A binder to this site on the flagellar biosynthesis repressor FlbT, from Rhodospirillales, had to cope with mixed chemistry. Nonpolar side chains, which gain from being buried, lay among lysines and carboxylates, which are costly to strip of water unless they find a partner. All structures and binding effects described here were computational predictions, not measurements.

Target: MPLIIDLKPGEKLIINGAVLENASSNTKVRVLNDCSILRQKEILSDDDSVTPASRVYFALQCAYIFPSKRAEYLRMYSHYLDSYVMACPSAAILATEISEAVAEGHYYKALKSTRHLLDHENKVLGLLQHAAEAEVEAEAEAEAGVEAGAGGEEPGAAEE

Starting antibody Fv: VH: EVQLVESGGGLVQPGGSLRLSCAASGFLGFWDQLHWVRQAPGKGLEWVSAIWVRIPNTYYADSVKGRFTISRDNSKNTLYLQMNSLRAEDTAVYYCARSGEIGDSYSTAIDVWGQGTLVTVSS VL: DIQMTQSPSSLSASVGDRVTITCQASQDINDWFNWYQQKPGKAPKLLIYDATSLQTGVPSRFSGSGSGTDFTFTISSLQPEDIATYYCQQNFDTPWTFGQGTKVEIK

The predicted pose of the binder on its target:
């Protein structure tokens, strides 16, 4: 079955490195044979590429869009991905999937797999935040218990 | 967020050259374009030229093709307009401008303007 | 090139009046159409994009309508601070083009 892509007015579509733009009202494009397609909402801007996983994605998208600079962006991608796995070893399987797609020159597949790395990063950051909040609560409870257990002595005014 | 500041305007003789600069502060979007728009004294607005931030394409009004060159220094976040073979009808305030995505729209409009720099072409 | 024909070239109205400006494109430009305000000695300011969408921070007395070739700009109740020249503009194709402007004054 041919792939049908909905495009909003002004929405861009990248096919094999060419950038197309819908200049009309809401429309549909039917893709009749296999090609690599990247949608505008899948492009990360410079100011949205501030996390380790997003830097991997940004480097790969630029390698796809800018053939004349591909080797440069692929070196950046490799550096960022290696750094991510070093910090988060649980991402090793995802990193292998990404690296294999890149080695085969399948950059859209690589970008799709890298979206899973973004999801992994969000989960890790959420777990770290939750653990930090639990530690603050545990410390607050311990301090309250110590103050209650200190018995009627007024806490001394601590000066710096 | 994005602010644009033009410089380089002045008095020049017909046939002369002048280079305008526009310093952008803040982050430009991936699909943004930068523009030069001019306004002759007492007259309306005239679009002059545009360049994409990331795509290597440039566009010119017919009145300036072959005489004006738009360019951008990616490392300095600076837009330029090189104006050669200047004519009296090039006398105008030159605005630097940005077009980018607005709200939920993927289409773009000029939503940031500089304050302009005056170019006077006179004997 | 796409020509934008704006009407009237000037108008004078009282505070509280409804003001209407029209603009016609020389070809179908769908909704790739914007309205700008320029006060004396200042840079232009975007009021309305995509023919009908109000830019953030623009008062609701300003509105736009139309699509294709015929567009209308309305100030529902003219205020003293609305003294300006208003420009229509198409961003459908290069060169991008503006109307000649409409100067709005208070009686």

Numbering is sequential along each chain. Binder residues are marked heavy or light, and unmarked residues belong to the target. A script chose the swaps, making each mutant from the current lead, which at first was the starting design.

## Mutant 1: light W32Y

Light W32, in CDR-L1, lay against G10 and A23 and hydrogen-bonded to the A23 backbone. With light W32Y, engagement with the target was predicted to stay about the same, and the swap was not kept.

The tyrosine still touched A23, but left G10 and hydrogen-bonded to E21 instead. One polar aromatic ring apparently compensated for the other by finding a different partner.

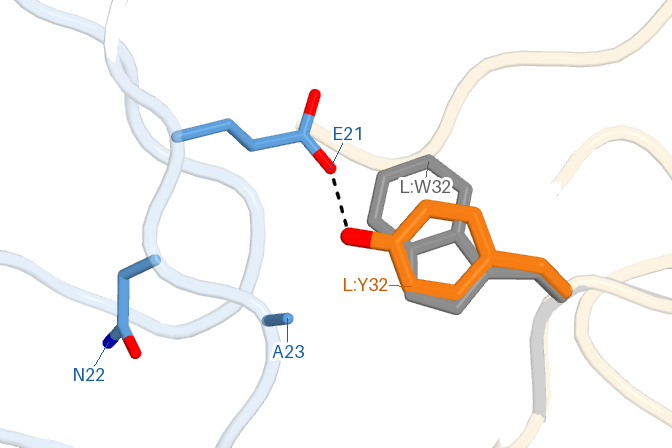
Light W32Y near E21, N22 and A23, with the old binder laid onto the new pose, the old side chain gray, the new one orange and target residues blue. The close-ups each come from a single predicted structure, whose polar contacts are dashed; a bond that most other predictions lack is treated as absent in the text.

## Mutant 2: heavy Q33K, heavy I55F, light F33L

Heavy Q33 in CDR-H1, heavy I55 in CDR-H2 and light F33 in CDR-L1 had no lasting contact with the target. The variant with heavy Q33K, heavy I55F and light F33L was predicted to bind more strongly, and became the current lead.

Heavy F55 reached V19, I65 and F66, while heavy W52 came away from K12. The other new residues stayed out of contact. A longer, flat side chain covering nonpolar surface was a plausible explanation, although no swap was tested alone.

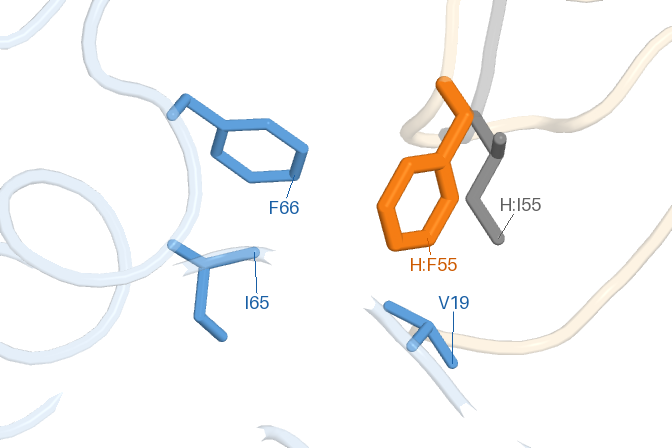
Heavy I55F with V19, I65 and F66.

## Mutant 3: heavy F30Y

Heavy F30, in CDR-H1, nestled against I43, S45, F58, I65 and F66. Modelled binding by the heavy F30Y variant trailed far behind that of the current lead.

The tyrosine retained I43 and S45 and picked up I14, but lost F58, I65 and F66. Heavy R54 and heavy F55 also lost hold in that patch, and new contacts elsewhere did not compensate. The added hydroxyl probably fitted poorly in a snug, nonpolar spot.

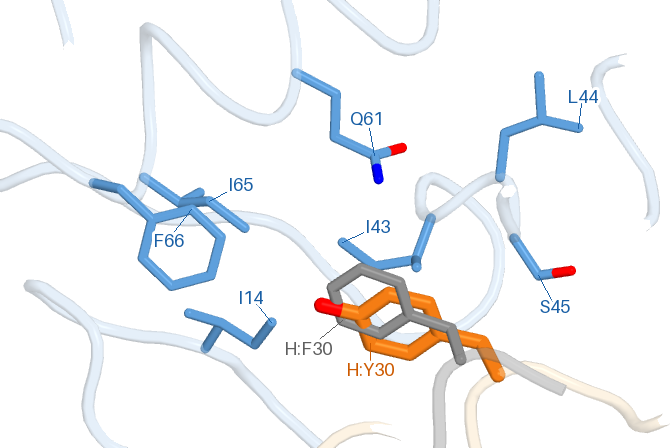
Heavy F30Y among I14, I43, S45, I65 and F66.

## Mutant 4: heavy R54F, heavy G100S

Heavy R54, in CDR-H2, formed a salt bridge with D46 and leaned on F58, while heavy G100, in CDR-H3, had no steady partner on the target. Together, heavy R54F and heavy G100S were expected to raise affinity, and both were carried forward.

Heavy F54 met F58 and F66, and heavy S100 remained out of contact. Heavy F30 gained a backbone-to-backbone hydrogen bond with S45, and heavy E101 a salt bridge with K12, though some packing elsewhere was lost. Aromatic packing may have been worth more than the D46 salt bridge, but the serine could also have contributed by shaping its loop.

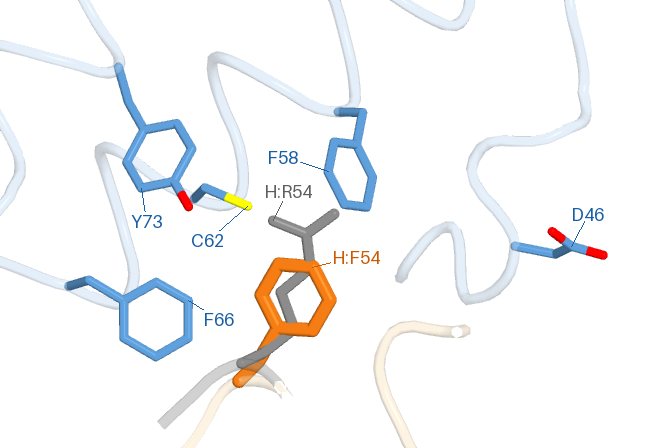
Heavy R54F with D46, F58, C62, F66 and Y73.

## Mutant 5: heavy Y106K

Heavy Y106, in CDR-H3, spread across K8, G10, E11 and Q40. Following heavy Y106K, the binder was predicted to hold the target far less tightly than the current lead did.

The lysine kept only E11 of those partners and ended up against the like-charged K41. Heavy F30 and heavy W31 also loosened at S45. Loss of the broad ring, compounded by repulsion, was the likely cause.

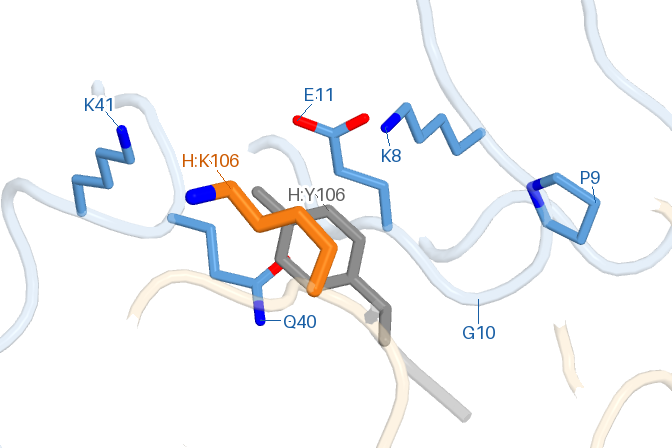
Heavy Y106K with K8, G10, E11, Q40 and K41.

## Mutant 6: heavy E101D

Heavy E101, in CDR-H3, paired with K12 and hydrogen-bonded to Q40. In the model, the binder bearing heavy E101D stuck to the target less well than the current lead.

The aspartate preserved the bond to Q40 but not the salt bridge. It carried the same charge on a chain one methylene shorter, so reach seemed to be what mattered.

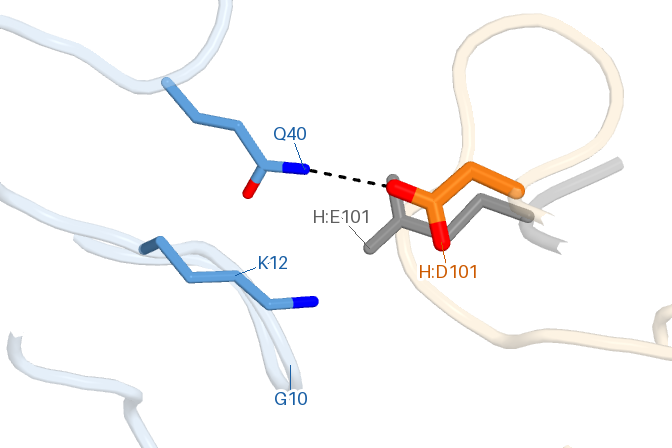
Heavy E101D with G10, K12 and Q40.

## Mutant 7: heavy G29A, heavy F30L

In CDR-H1, heavy G29 only grazed S45, whereas heavy F30 touched I43, S45, F58, C62, I65 and F66 and bonded to the S45 backbone. When the binder took on heavy G29A and heavy F30L, its predicted engagement was severely impaired.

The alanine made no steady contact, and the leucine held only F66. Heavy W31 lost Q40 and S45, and heavy F54 lost F58. Leucine may have been too small to fill the space, or replacing the flexible glycine may have distorted the loop.

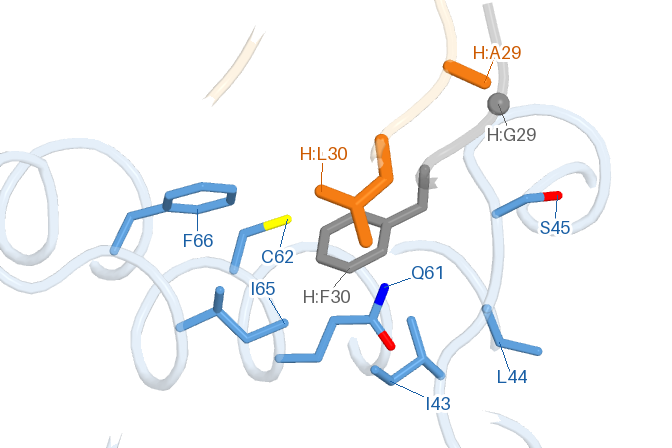
Heavy F30L and heavy G29A near I43, S45, C62, I65 and F66.

## Mutant 8: heavy F54P

Heavy F54 rested on F58 and F66. The heavy F54P variant was computed to bind much less strongly than the current lead.

Proline touched F66 but not F58, and the hold of heavy F30 and heavy W31 on S45 slipped. Its small ring probably could not span both phenylalanines, and it may also have constrained the CDR-H2 backbone.

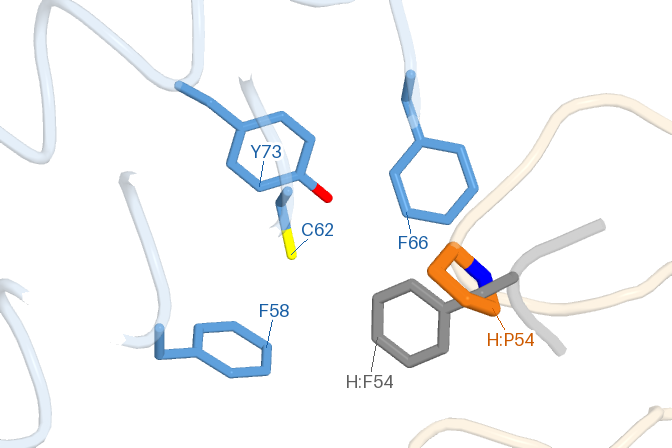
Heavy F54P with F58, C62, F66 and Y73.

## Mutant 9: heavy W52S, heavy Y106R

Heavy W52, in CDR-H2, merely brushed K12 and E21, while heavy Y106 covered K8, G10, E11 and Q40. Predicted binding by the variant with heavy W52S and heavy Y106R fell far short of that of the current lead.

The model could not place this binder reliably, so no new contacts could be read. Harm from the arginine would fit the earlier lysine result, but removing a bulky tryptophan could also have unsettled the loops.

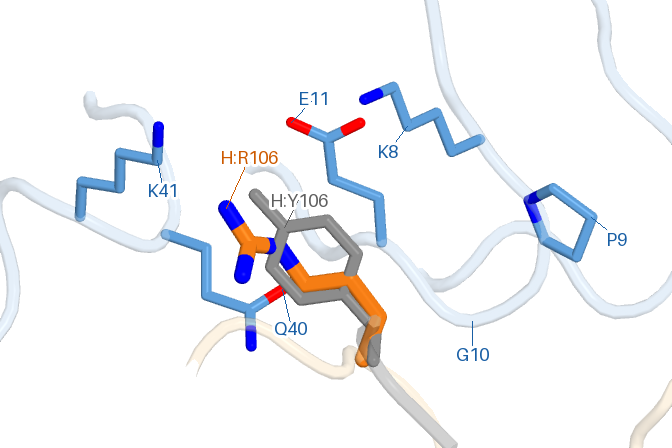
Heavy Y106R with K8, G10, E11, Q40 and K41.

## Mutant 10: heavy F54V

Heavy F54, the contact to F58 and F66, was changed again. Heavy F54V was expected to lower affinity sharply.

Like proline, valine reached F66 but missed F58. Heavy F30 lost F66 and its backbone bond to S45, and new light-chain contacts with A23 did not make up the difference. Since valine is nonpolar and lacks proline's backbone ring, the shared problem was probably the missing size and reach of phenylalanine.

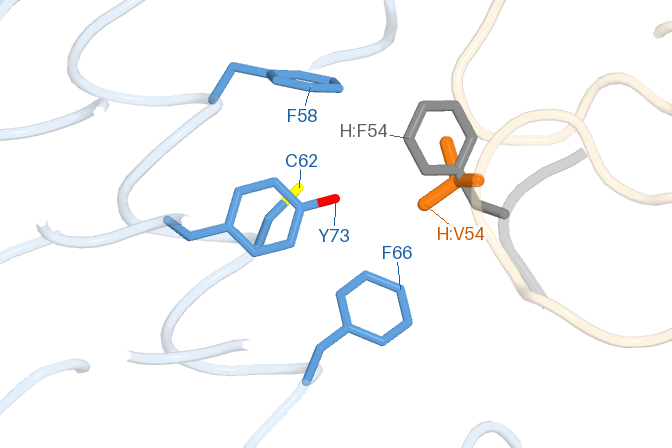
Heavy F54V with F58, C62, F66 and Y73.

## Mutant 11: heavy T108N

Heavy T108, in CDR-H3, made no persistent contact with the target. After heavy T108N, the binder was predicted to bind more tightly, and this mutant became the current lead.

The asparagine made no steady contact either, and heavy W31 lost its touch on S45. The contacts did not explain the gain, though an effect on loop shape was possible.

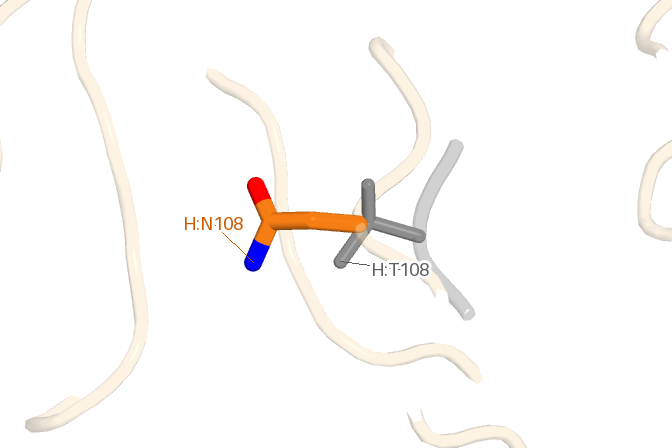
Heavy T108N, with no target residue close enough to draw.

## Mutant 12: heavy F55V, heavy Y106W

Heavy F55 sat against V19 and F66, and heavy Y106 against K8, G10, E11 and Q40. The binder bearing heavy F55V and heavy Y106W was modelled to stick far worse than the current lead.

No dependable pose emerged. Valine may have been too short, as the original isoleucine seemed to be, or tryptophan too bulky for the tyrosine's place. The two effects could not be separated.

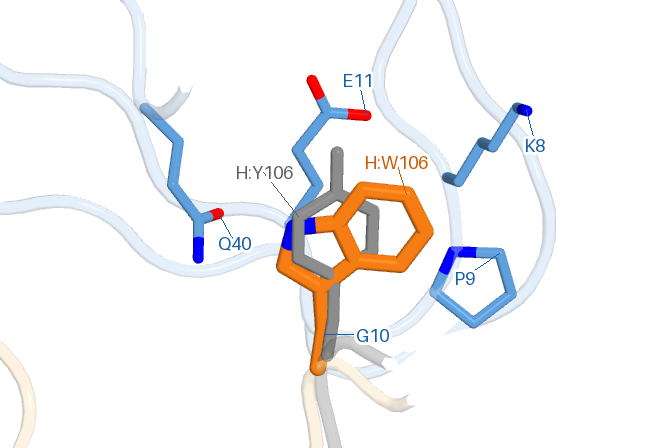
Heavy Y106W with K8, P9, G10, E11 and Q40.

## Mutant 13: heavy L28H

Heavy L28, in CDR-H1, had only a glancing contact with D46. With heavy L28H, engagement was predicted to be impaired relative to the current lead.

The histidine just skimmed D46 and D47. Heavy F27 settled against both aspartates, and the heavy F30 backbone gained a hydrogen bond to S45. These additions offered no clear reason for the decline.

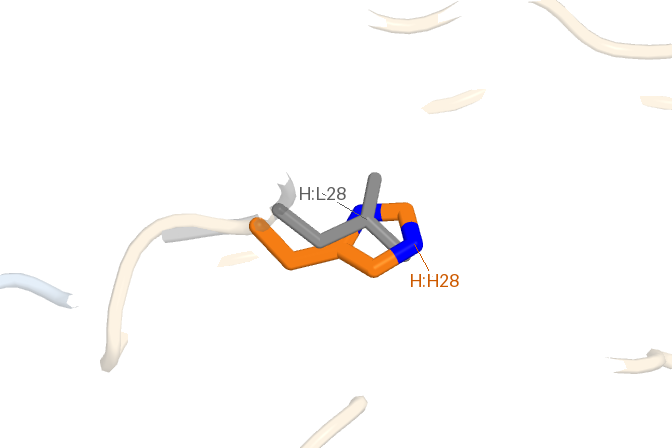
Heavy L28H, with no target residue near enough to be shown.

## Mutant 14: heavy F30N, heavy Y106E

Heavy F30 contacted I43, S45, F58, I65 and F66, and heavy Y106 lay over K8, G10, E11 and Q40. The variant combining heavy F30N and heavy Y106E was predicted to bind far less strongly.

Its placement was too uncertain to interpret. An amide would be expected to suit the nonpolar patch poorly, and a glutamate might be repelled by E11, but neither swap could be blamed alone.

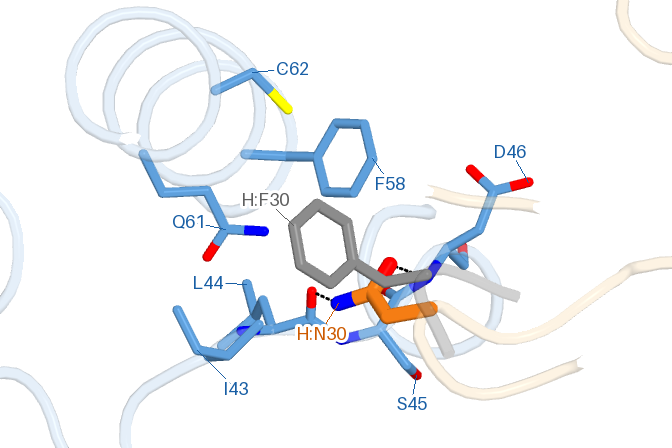
Heavy F30N with I43, L44, S45, F58, Q61 and C62.

## Mutant 15: heavy E101T, heavy D104G, heavy Y106R

In CDR-H3, heavy E101 held K12 and Q40, heavy D104 had no steady target contact, and heavy Y106 touched K8, G10, E11 and Q40. Computed binding by the variant with heavy E101T, heavy D104G and heavy Y106R lagged far behind that of the current lead.

The threonine only grazed K12, and the glycine stayed out of contact. The arginine lay along K8, G10 and E11 and hydrogen-bonded to the P9 backbone, but brought positive charge close to K8. Heavy positions 31, 101 and 106 all lost Q40. That loss, the broken salt bridge and the repulsion may each have contributed.

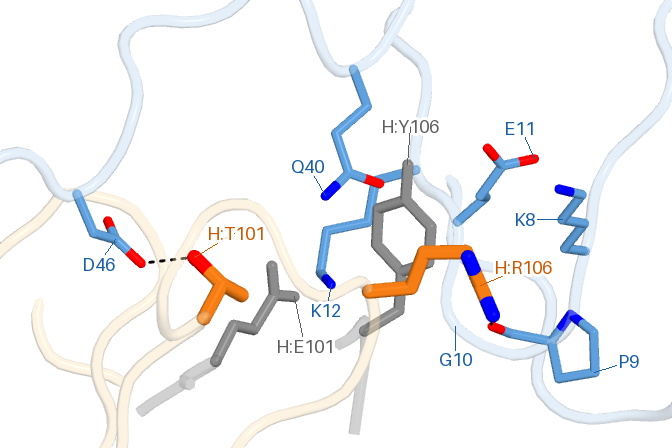
Heavy Y106R and heavy E101T with K8, P9, G10, E11, K12 and Q40.

## What the predictions favored

The best design was mutant 11, which carried heavy Q33K, R54F, I55F, G100S and T108N, plus light F33L. Its interface was modelled with confidence, and it was predicted to bind far better than the starting design.

Final design: VH: EVQLVESGGGLVQPGGSLRLSCAASGFLGFWDKLHWVRQAPGKGLEWVSAIWVFFPNTYYADSVKGRFTISRDNSKNTLYLQMNSLRAEDTAVYYCARSSEIGDSYSNAIDVWGQGTLVTVSS VL: DIQMTQSPSSLSASVGDRVTITCQASQDINDWLNWYQQKPGKAPKLLIYDATSLQTGVPSRFSGSGSGTDFTFTISSLQPEDIATYYCQQNFDTPWTFGQGTKVEIK

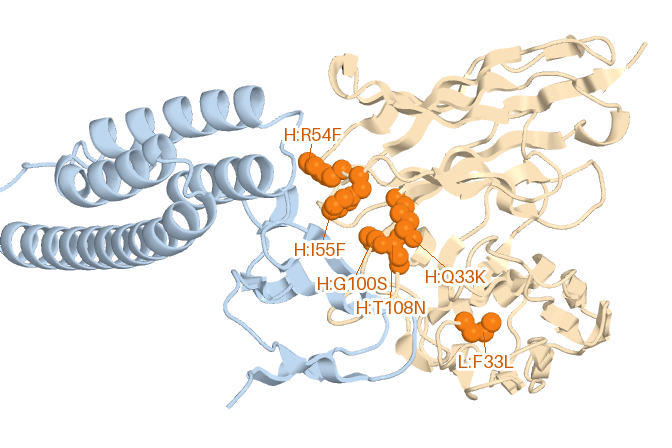
The whole final complex, with the target pale blue, the binder pale orange and side chains that differ from the start as orange spheres.

On the nonpolar surface formed by V19, I43, F58, I65 and F66, the predictions favored phenylalanines at heavy 30, 54 and 55. The evidence was most direct at heavy 30 and 54, while heavy 55 only changed alongside other positions. Heavy W31, never swapped, linked this surface to K12 and Q40.

On the polar side, they favored a carboxylate long enough to reach both K12 and Q40, as heavy E101 did, and a tyrosine at heavy 106 across K8, G10, E11 and Q40. Every mutant lacking that tyrosine fared far worse, although only lysine was tested alone. Light 32 accepted tryptophan or tyrosine. Away from the main contacts, heavy N108 was preferred to threonine and heavy L28 to histidine, for unclear reasons.

The changes to avoid, by these predictions, were a hydroxyl on the heavy 30 ring, small side chains at heavy 54, a shorter acid at heavy 101, and positive charge at heavy 106 beside K8 and K41.